The target was a bacterial thiol peroxidase.

Target sequence: MKVNFKGSPVAISEAIKLGDSIKDTKVVGKDLSVINLNEDAIIVSVPSIDTGVCAKEAREFNVKANKLGMKVYVVSMDLPFAFARFCTAEGLENIIPVSDFRYGEFVKNYGCRIQEGALEGLTTRAVFVQKGGKIVYSEVCAEITELPNFDALEKALA

Starting binder sequence: QESEELEEELERLYEAYARVYEQAMRLFRRLMDDDDDELEEELAELLKEAAKVRRRFQELMRRQ

Predicted starting complex, target first:
Amino acid sequence: MKVNFKGSPVAISEAIKLGDSIKDTKVVGKDLSVINLNEDAIIVSVPSIDTGVCAKEAREFNVKANKLGMKVYVVSMDLPFAFARFCTAEGLENIIPVSDFRYGEFVKNYGCRIQEGALEGLTTRAVFVQKGGKIVYSEVCAEITELPNFDALEKALA
Amino acid sequence: QESEELEEELERLYEAYARVYEQAMRLFRRLMDDDDDELEEELAELLKEAAKVRRRFQELMRRQ
Repeated sequence: MKVNFKGSPVAISEAIKLGDSIKDTKVVGKDLSVINLNEDAIIVSVPSIDTGVCAKEAREFNVKANKLGMKVYVVSMDLPFAFARFCTAEGLENIIPVSDFRYGEFVKNYGCRIQEGALEGLTTRAVFVQKGGKIVYSEVCAEITELPNFDALEKALA
Repeated sequence: QESEELEEELERLYEAYARVYEQAMRLFRRLMDDDDDELEEELAELLKEAAKVRRRFQELMRRQ
């Protein structure tokens, strides 16, 4: 499938779809802990957590997570040592940055791998919600540099 | 001994990956603010190298 980077089309691997069952997916947290993405949660895919777009996105998701009592995992290819600054600087208790660098299981199971262009190998911007072992919300952003549709997410989870 | 050699190789690959990936992310942050075809090409090359090292690291991780 294709999305845009600054208005130019780029191919991405097919994202996990609404209604699909999730699979055990190992990712790495800030203390090099191994985390399995198998619980009810909001799963946010981003190219990198260290951008202004991600900071704004994370604030919105922190509010949503708190309201719903759900964890938010922010997945990227960033290295775990970069996560401490992100969490501390933003004051985000409900946001858990994780990395796919070690196992590659997120891109295998959820897709979202950018397959060409300047960002080849990173994960595209997308939002999933999983409950009861299934995907119940899915948005792959049409433009990598723009925020996801928070209104649609909120309506889907109401 | 073979396990020790594997751990040393994993550490070496992680360090190589971290260096290339960090360079790539510095260029990516600049690209977010500016349009620059040379910057896009340089970023693409760095991310290809990072992905190559990452794939090797992941292959060795599967060997435990």

All structures and all gains, losses and ties described here were computed, not measured.

## Variant 1: Met61 to His

Met61, in the binder's second helix, rested against target Arg102 and Tyr103 and was replaced with His. The variant was expected to be a stronger binder than the starting design and became the reference. His61 touched the same two residues, so the contacts did not explain the gain, although a flat, polar ring may suit the flat side-chain groups of Arg and Tyr.

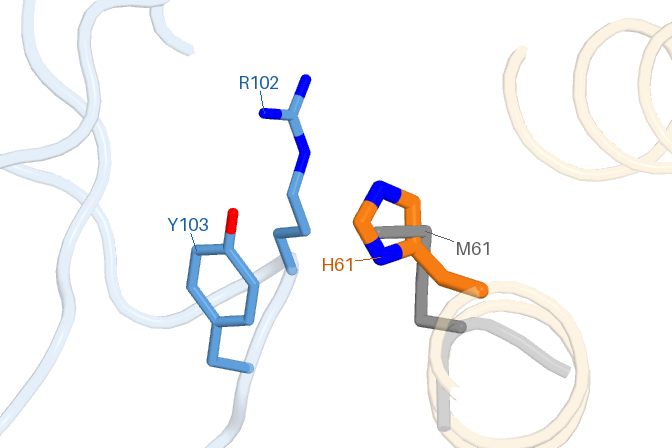
Binder Met61 to His beside target Arg102 and Tyr103, with the old side chain in gray, the new one in orange and target residues in blue. Here and below, any dashes link polar atoms that lie close in one sampled model; the description keeps to bonds found in a majority of the models.

## Variant 2: Ala44 to His

Binder Ala44, in the second helix, only grazed target Gly117 and Ala118. Replacing it with His gave a stronger predicted binder, which became the reference. His44 lay against both residues and formed hydrogen bonds to the target's Gly117 backbone and to Glu120. The larger, polar side chain probably helped by engaging a loop that Ala could hardly reach.

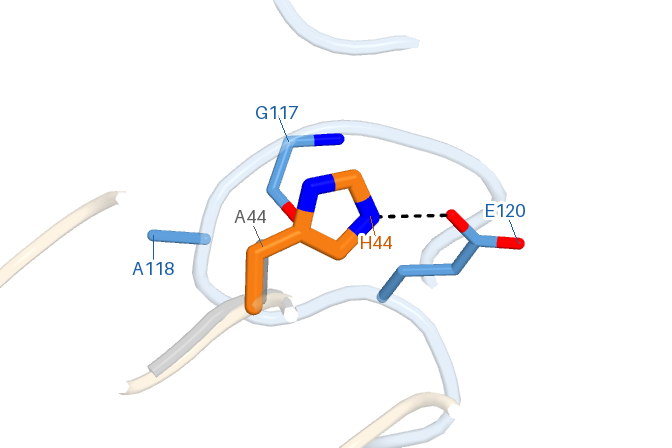
Binder Ala44 to His, with target Gly117, Ala118 and Glu120.

## Variant 3: Gln58 to Arg

In the binder's second helix, Gln58 hydrogen-bonded to the backbone of target Phe101 and leaned on Arg102. With Arg here, expected binding was about the same, and the reference stood. Arg58 kept both contacts and added a hydrogen bond to the target's Asp100 backbone. Binder Tyr17 and Arg54, however, lost their bonds to the backbones of target Met77 and Gly121, respectively, perhaps offsetting the addition.

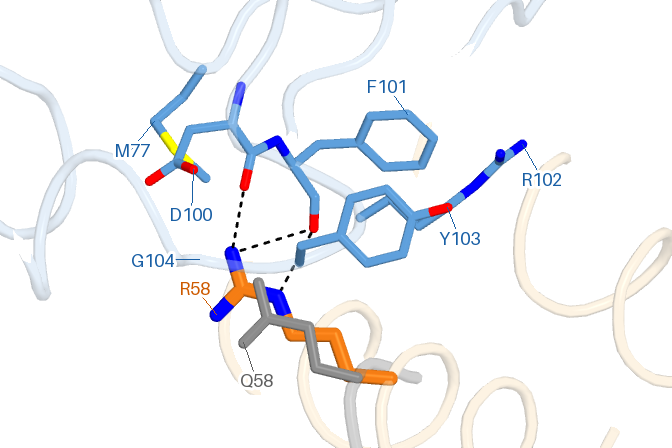
Binder Gln58 to Arg, with target residues including Asp100, Phe101 and Arg102.

## Variant 4: Gln58 to Ser

The same binder Gln58, in contact with target Phe101 and Arg102, was replaced with Ser. This variant was expected to be a weaker binder and was dropped. Ser58 lost the hydrogen bond and scarcely reached Arg102, suggesting that the position needed the length of Gln or Arg. Binder Arg54 also lost its bond to target Gly121, but that had happened without a net penalty in variant 3.

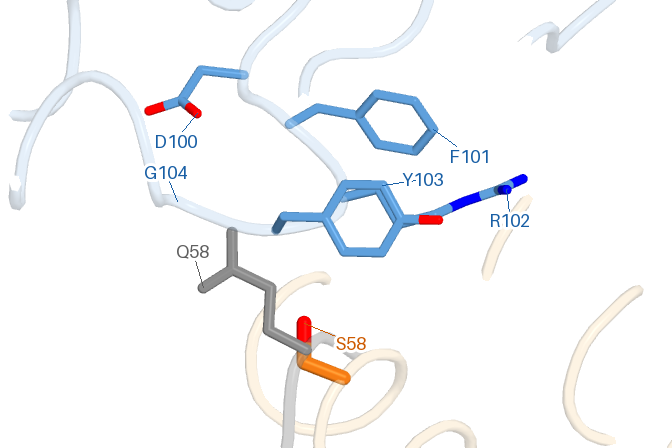
Binder Gln58 to Ser beside the target loop from Asp100 to Gly104.

## Variant 5: Glu8 to Ala

Glu8, in the binder's first helix, had no lasting contact with the target. Its replacement with Ala left predicted binding essentially unchanged and was not kept. Ala8 made no stable contact either, so the position was probably too remote to matter.

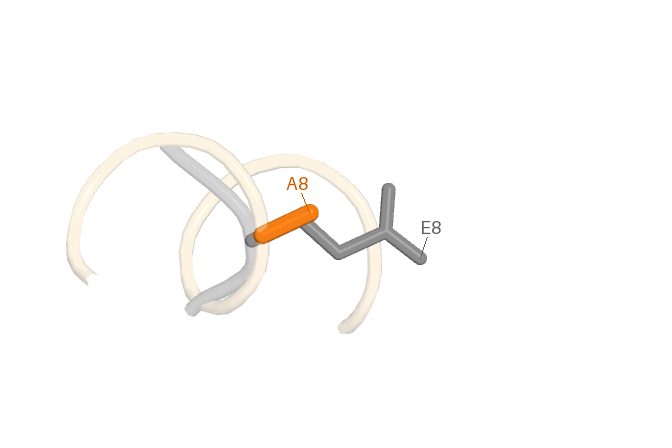
Binder Glu8 to Ala, with no target residue near enough to draw.

## Variant 6: Ala51 to Asn and Phe57 to Tyr

Two replacements were made in the binder's second helix: Asn for Ala51, which had no consistent target contact, and Tyr for Phe57, which sat against target Phe101 and Arg102. A stronger binder was expected, and both entered the reference. Asn51 hydrogen-bonded to the backbone of target Glu120, while Tyr57 preserved the ring's contacts and added a hydrogen bond to Arg102. Either bond, or both, may have helped, as neither replacement was tested alone.

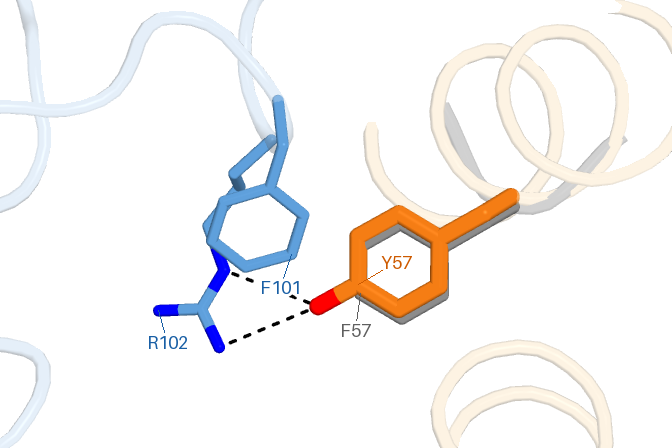
Binder Phe57 to Tyr, with target Phe101 and Arg102.

## Variant 7: Lys48 to Arg

Binder Lys48, a second-helix residue without a regular partner on the target, was changed to Arg. The variant was predicted to bind about as well as the reference, which was retained. Arg48 merely brushed target Glu120, apparently too lightly for the opposite charges to be useful.

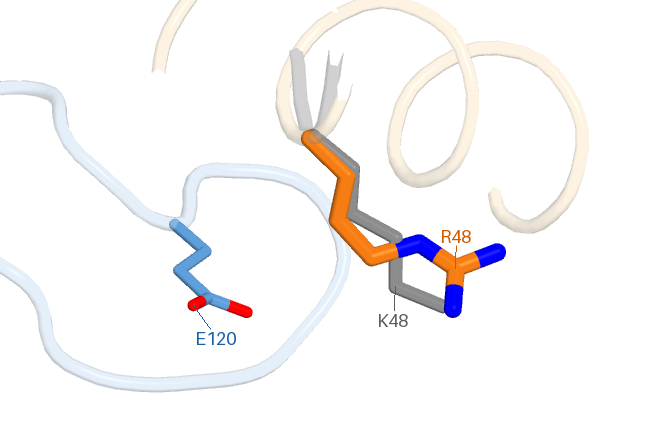
Binder Lys48 to Arg, with target Glu120.

## Variant 8: Leu47 to Tyr

Leu47, in the binder's second helix, nestled against target Leu119 and Leu122. Tyr in its place was expected to make a weaker binder and was rejected. Tyr47 still touched both leucines, but binder Met25 lost contact with target Leu122. The bulkier ring and its hydroxyl may have disturbed a hydrophobic cluster that Leu fitted well.

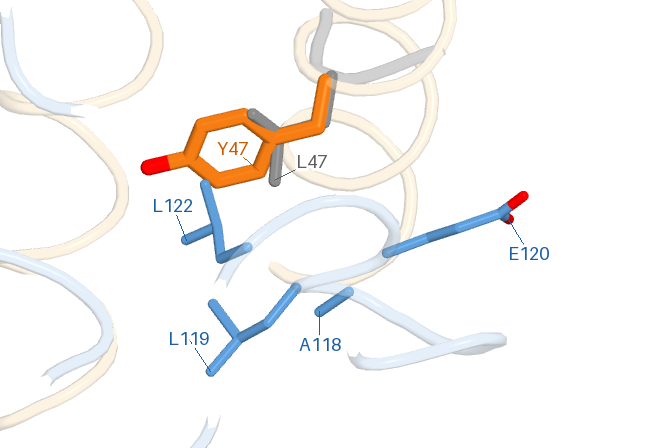
Binder Leu47 to Tyr, with target Ala118, Leu119, Glu120 and Leu122.

## Variant 9: Tyr14 to Glu

Binder Tyr14, in the first helix, lay against target Leu79 and Phe101. Replacing it with Glu made little difference to expected binding, and Tyr stayed. Glu14 touched Leu79 but not Phe101, and binder Gln58 no longer rested on target Arg102. The ring seemed dispensable, possibly because other binder residues also covered Phe101.

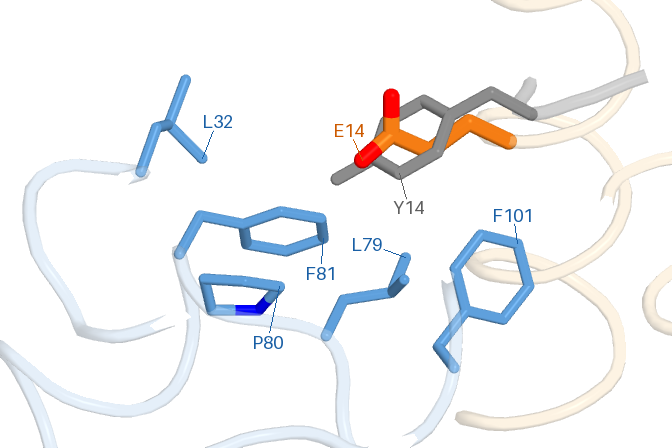
Binder Tyr14 to Glu, with target residues including Leu79, Phe81 and Phe101.

## Variant 10: Leu27 to Ala

Ala replaced binder Leu27, a first-helix residue with no persistent target contact. Predicted binding held level, so the reference remained. Ala27 likewise stayed off the target. Binder His44 lost its hydrogen bond to target Glu120, which suggested that the benefit of His44 did not rest on that bond alone.

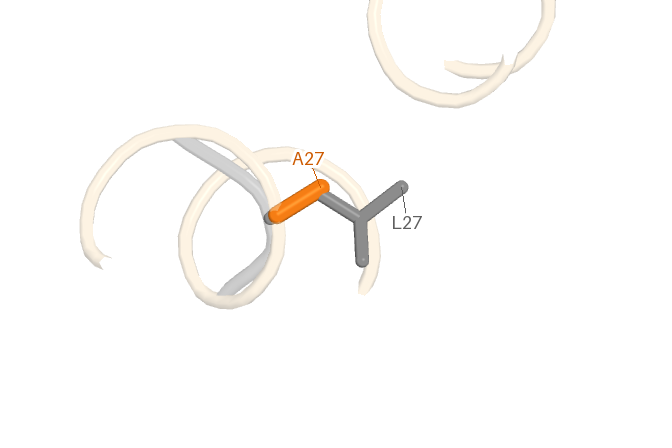
Binder Leu27 to Ala, with no target residue within drawing range.

## Variant 11: Tyr14 to Asp and His61 to Phe

Binder Tyr14, which touched target Leu79 and Phe101, became Asp, while binder His61, which touched target Arg102 and Tyr103, became Phe. The result was expected to be a weaker binder, and neither replacement was kept.

Asp14 traded the hydrophobic contacts for a salt bridge to target Arg102, and Phe61 kept the partners of His. Binder Ala18 and Glu22 gained contact with target Leu79. However, binder Tyr57 lost its hydrogen bond to Arg102, and binder Gln58 lost its hold on both Phe101 and Arg102. Disruption around this target loop plausibly outweighed the new contacts, though it could not be assigned to either replacement.

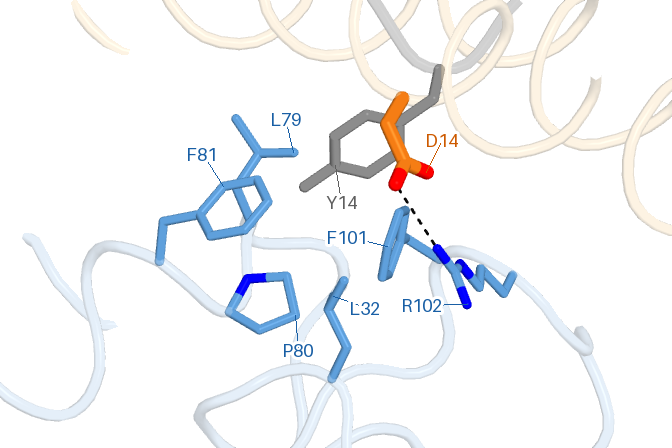
Binder Tyr14 to Asp, with target residues including Leu79, Phe101 and Arg102.

## Variant 12: Asp35 to Gly

Asp35, in the loop between the binder's helices, formed a salt bridge with target Lys6. The Gly variant was expected to be neither stronger nor weaker and was set aside. The bridge disappeared, as did binder Asp34's backbone hydrogen bond to Lys6 and binder Phe28's contact with target Phe5. New packing may have compensated: binder Met32 met target Phe5 and Thr51, and binder Tyr21 met target Leu79.

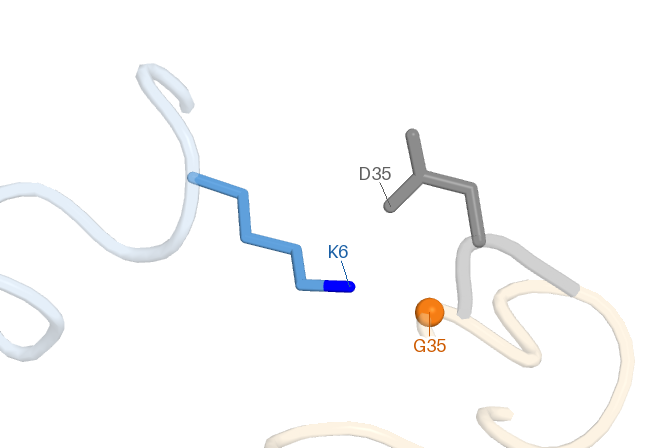
Binder Asp35 to Gly near target Lys6, with the old binder superimposed on the new pose.

## Variant 13: Glu45 to Arg

Binder Glu45, in the second helix, made no sustained target contact and was replaced with Arg. The prediction was for a comparable binder, and the reference was unchanged. Arg45 found no partner either, which probably explained why reversing the charge mattered so little.

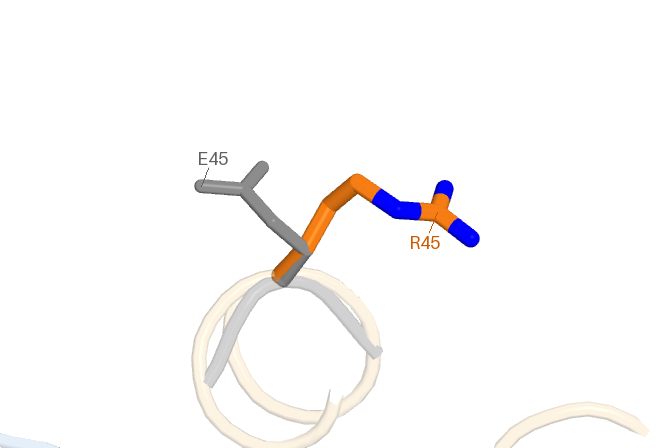
Binder Glu45 to Arg, with no target residue close enough to show.

## Variant 14: Tyr57 to Lys

Binder Tyr57 pressed against target Phe101 and Arg102 and hydrogen-bonded to the latter. With Lys here, the design was expected to be a much weaker binder and was discarded. Lys57 lost those contacts and put a positive charge near Arg102, while binder His61 came away from target Tyr103. The large drop likely reflected both charge repulsion and the loss of the aromatic packing that Phe and Tyr had supplied.

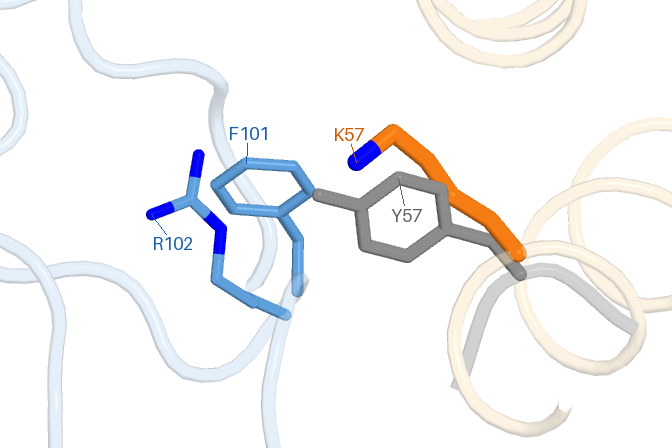
Binder Tyr57 to Lys, with target Phe101 and Arg102.

## Variant 15: Glu40 to Lys

Glu40, early in the binder's second helix, touched target Ala118. Replacement with Lys gave similar predicted binding and was not carried forward. Lys40 also touched Ala118, suggesting a contact that relied on side-chain carbons more than charge. The salt bridge from binder Asp35 to target Lys6 was lost, again without evident cost.

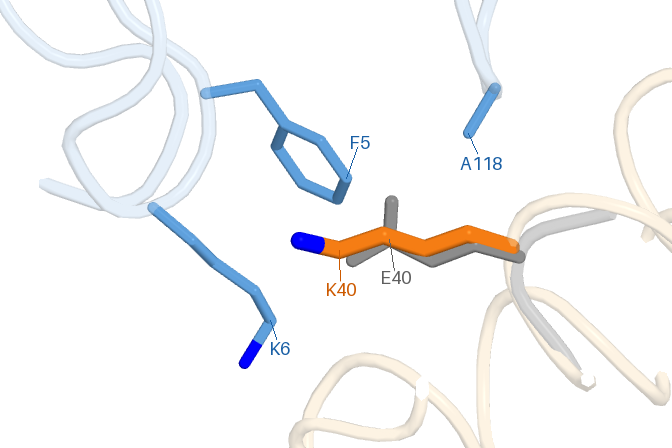
Binder Glu40 to Lys, with target Phe5, Lys6 and Ala118.

## Variant 16: Asp34 to Thr

Binder loop residue Asp34 hydrogen-bonded through its backbone to target Lys6. Thr was expected to give an equivalent binder, so Asp was retained. Thr34 made the same bond, presumably because a main-chain interaction depends little on the side chain.

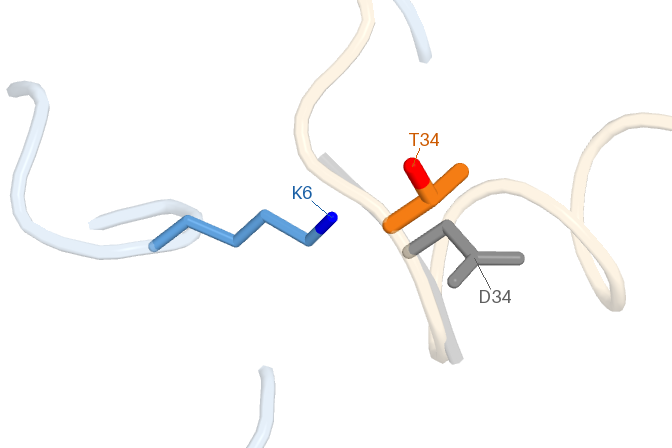
Binder Asp34 to Thr, with target Lys6.

## Variant 17: Leu43 to Ile

Leu43, in the binder's second helix, rested on target Ala118 and was changed to Ile. Expected binding did not shift appreciably, and the reference stood. Ile43 only skimmed Ala118, and binder Leu31 and Asp34 lost their backbone hydrogen bonds to target Lys6. Binder Asp37 gained a salt bridge to that lysine, which may have balanced the losses.

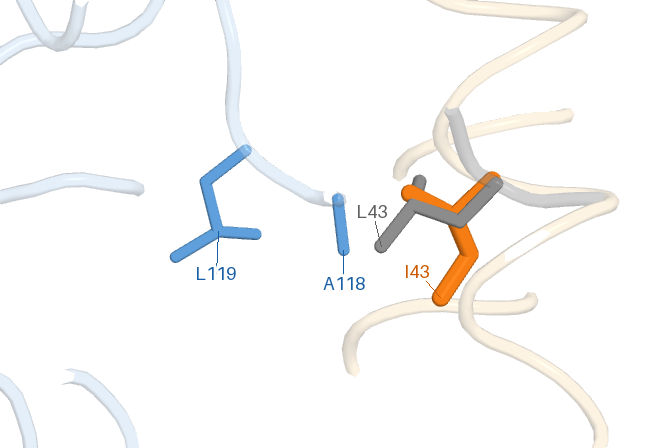
Binder Leu43 to Ile, with target Ala118 and Leu119.

## The final design and what the target favored

The best design was variant 6, carrying Ala44 to His, Ala51 to Asn, Phe57 to Tyr and Met61 to His. It was expected to be a much stronger binder than the starting design, and its interface was predicted with confidence.

Final binder sequence: QESEELEEELERLYEAYARVYEQAMRLFRRLMDDDDDELEEELHELLKEANKVRRRYQELHRRQ

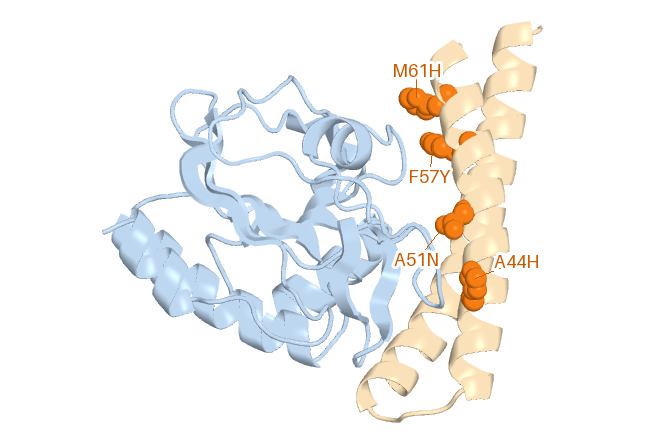
The whole final complex, with the target in pale blue, the binder in pale orange and side chains that differ from the start as orange spheres.

In the model, the binder's first helix supplied a largely aromatic face. Tyr17 and Tyr21 covered the target's Met77 to Leu79 stretch, and binder Phe28 sat among target Phe5, Pro47, Ser48, Thr51 and Leu119. Binder Glu22 and Arg29 formed salt bridges with target Arg85 and Asp50, respectively. These positions were never varied, so their importance was inferred from contacts alone.

The predictions favored side chains that combined packing with hydrogen bonding along two target loops. Facing target Phe101 to Tyr103, they favored an aromatic residue at binder position 57, a long polar one such as Gln or Arg at 58, and His over Met at 61. Facing target Gly117 to Leu122, they favored His over Ala at binder position 44 and Leu over Tyr at 47. Binder Asn51 was favored together with Tyr57.

The predictions argued most strongly against Lys at binder position 57, beside target Arg102. They also disfavored shortening binder position 58 to Ser, enlarging 47 to Tyr, and combining Asp14 with Phe61. Replacements away from the interface, in the binder's connecting loop, or at its positions 40 and 43 offered no predicted gain.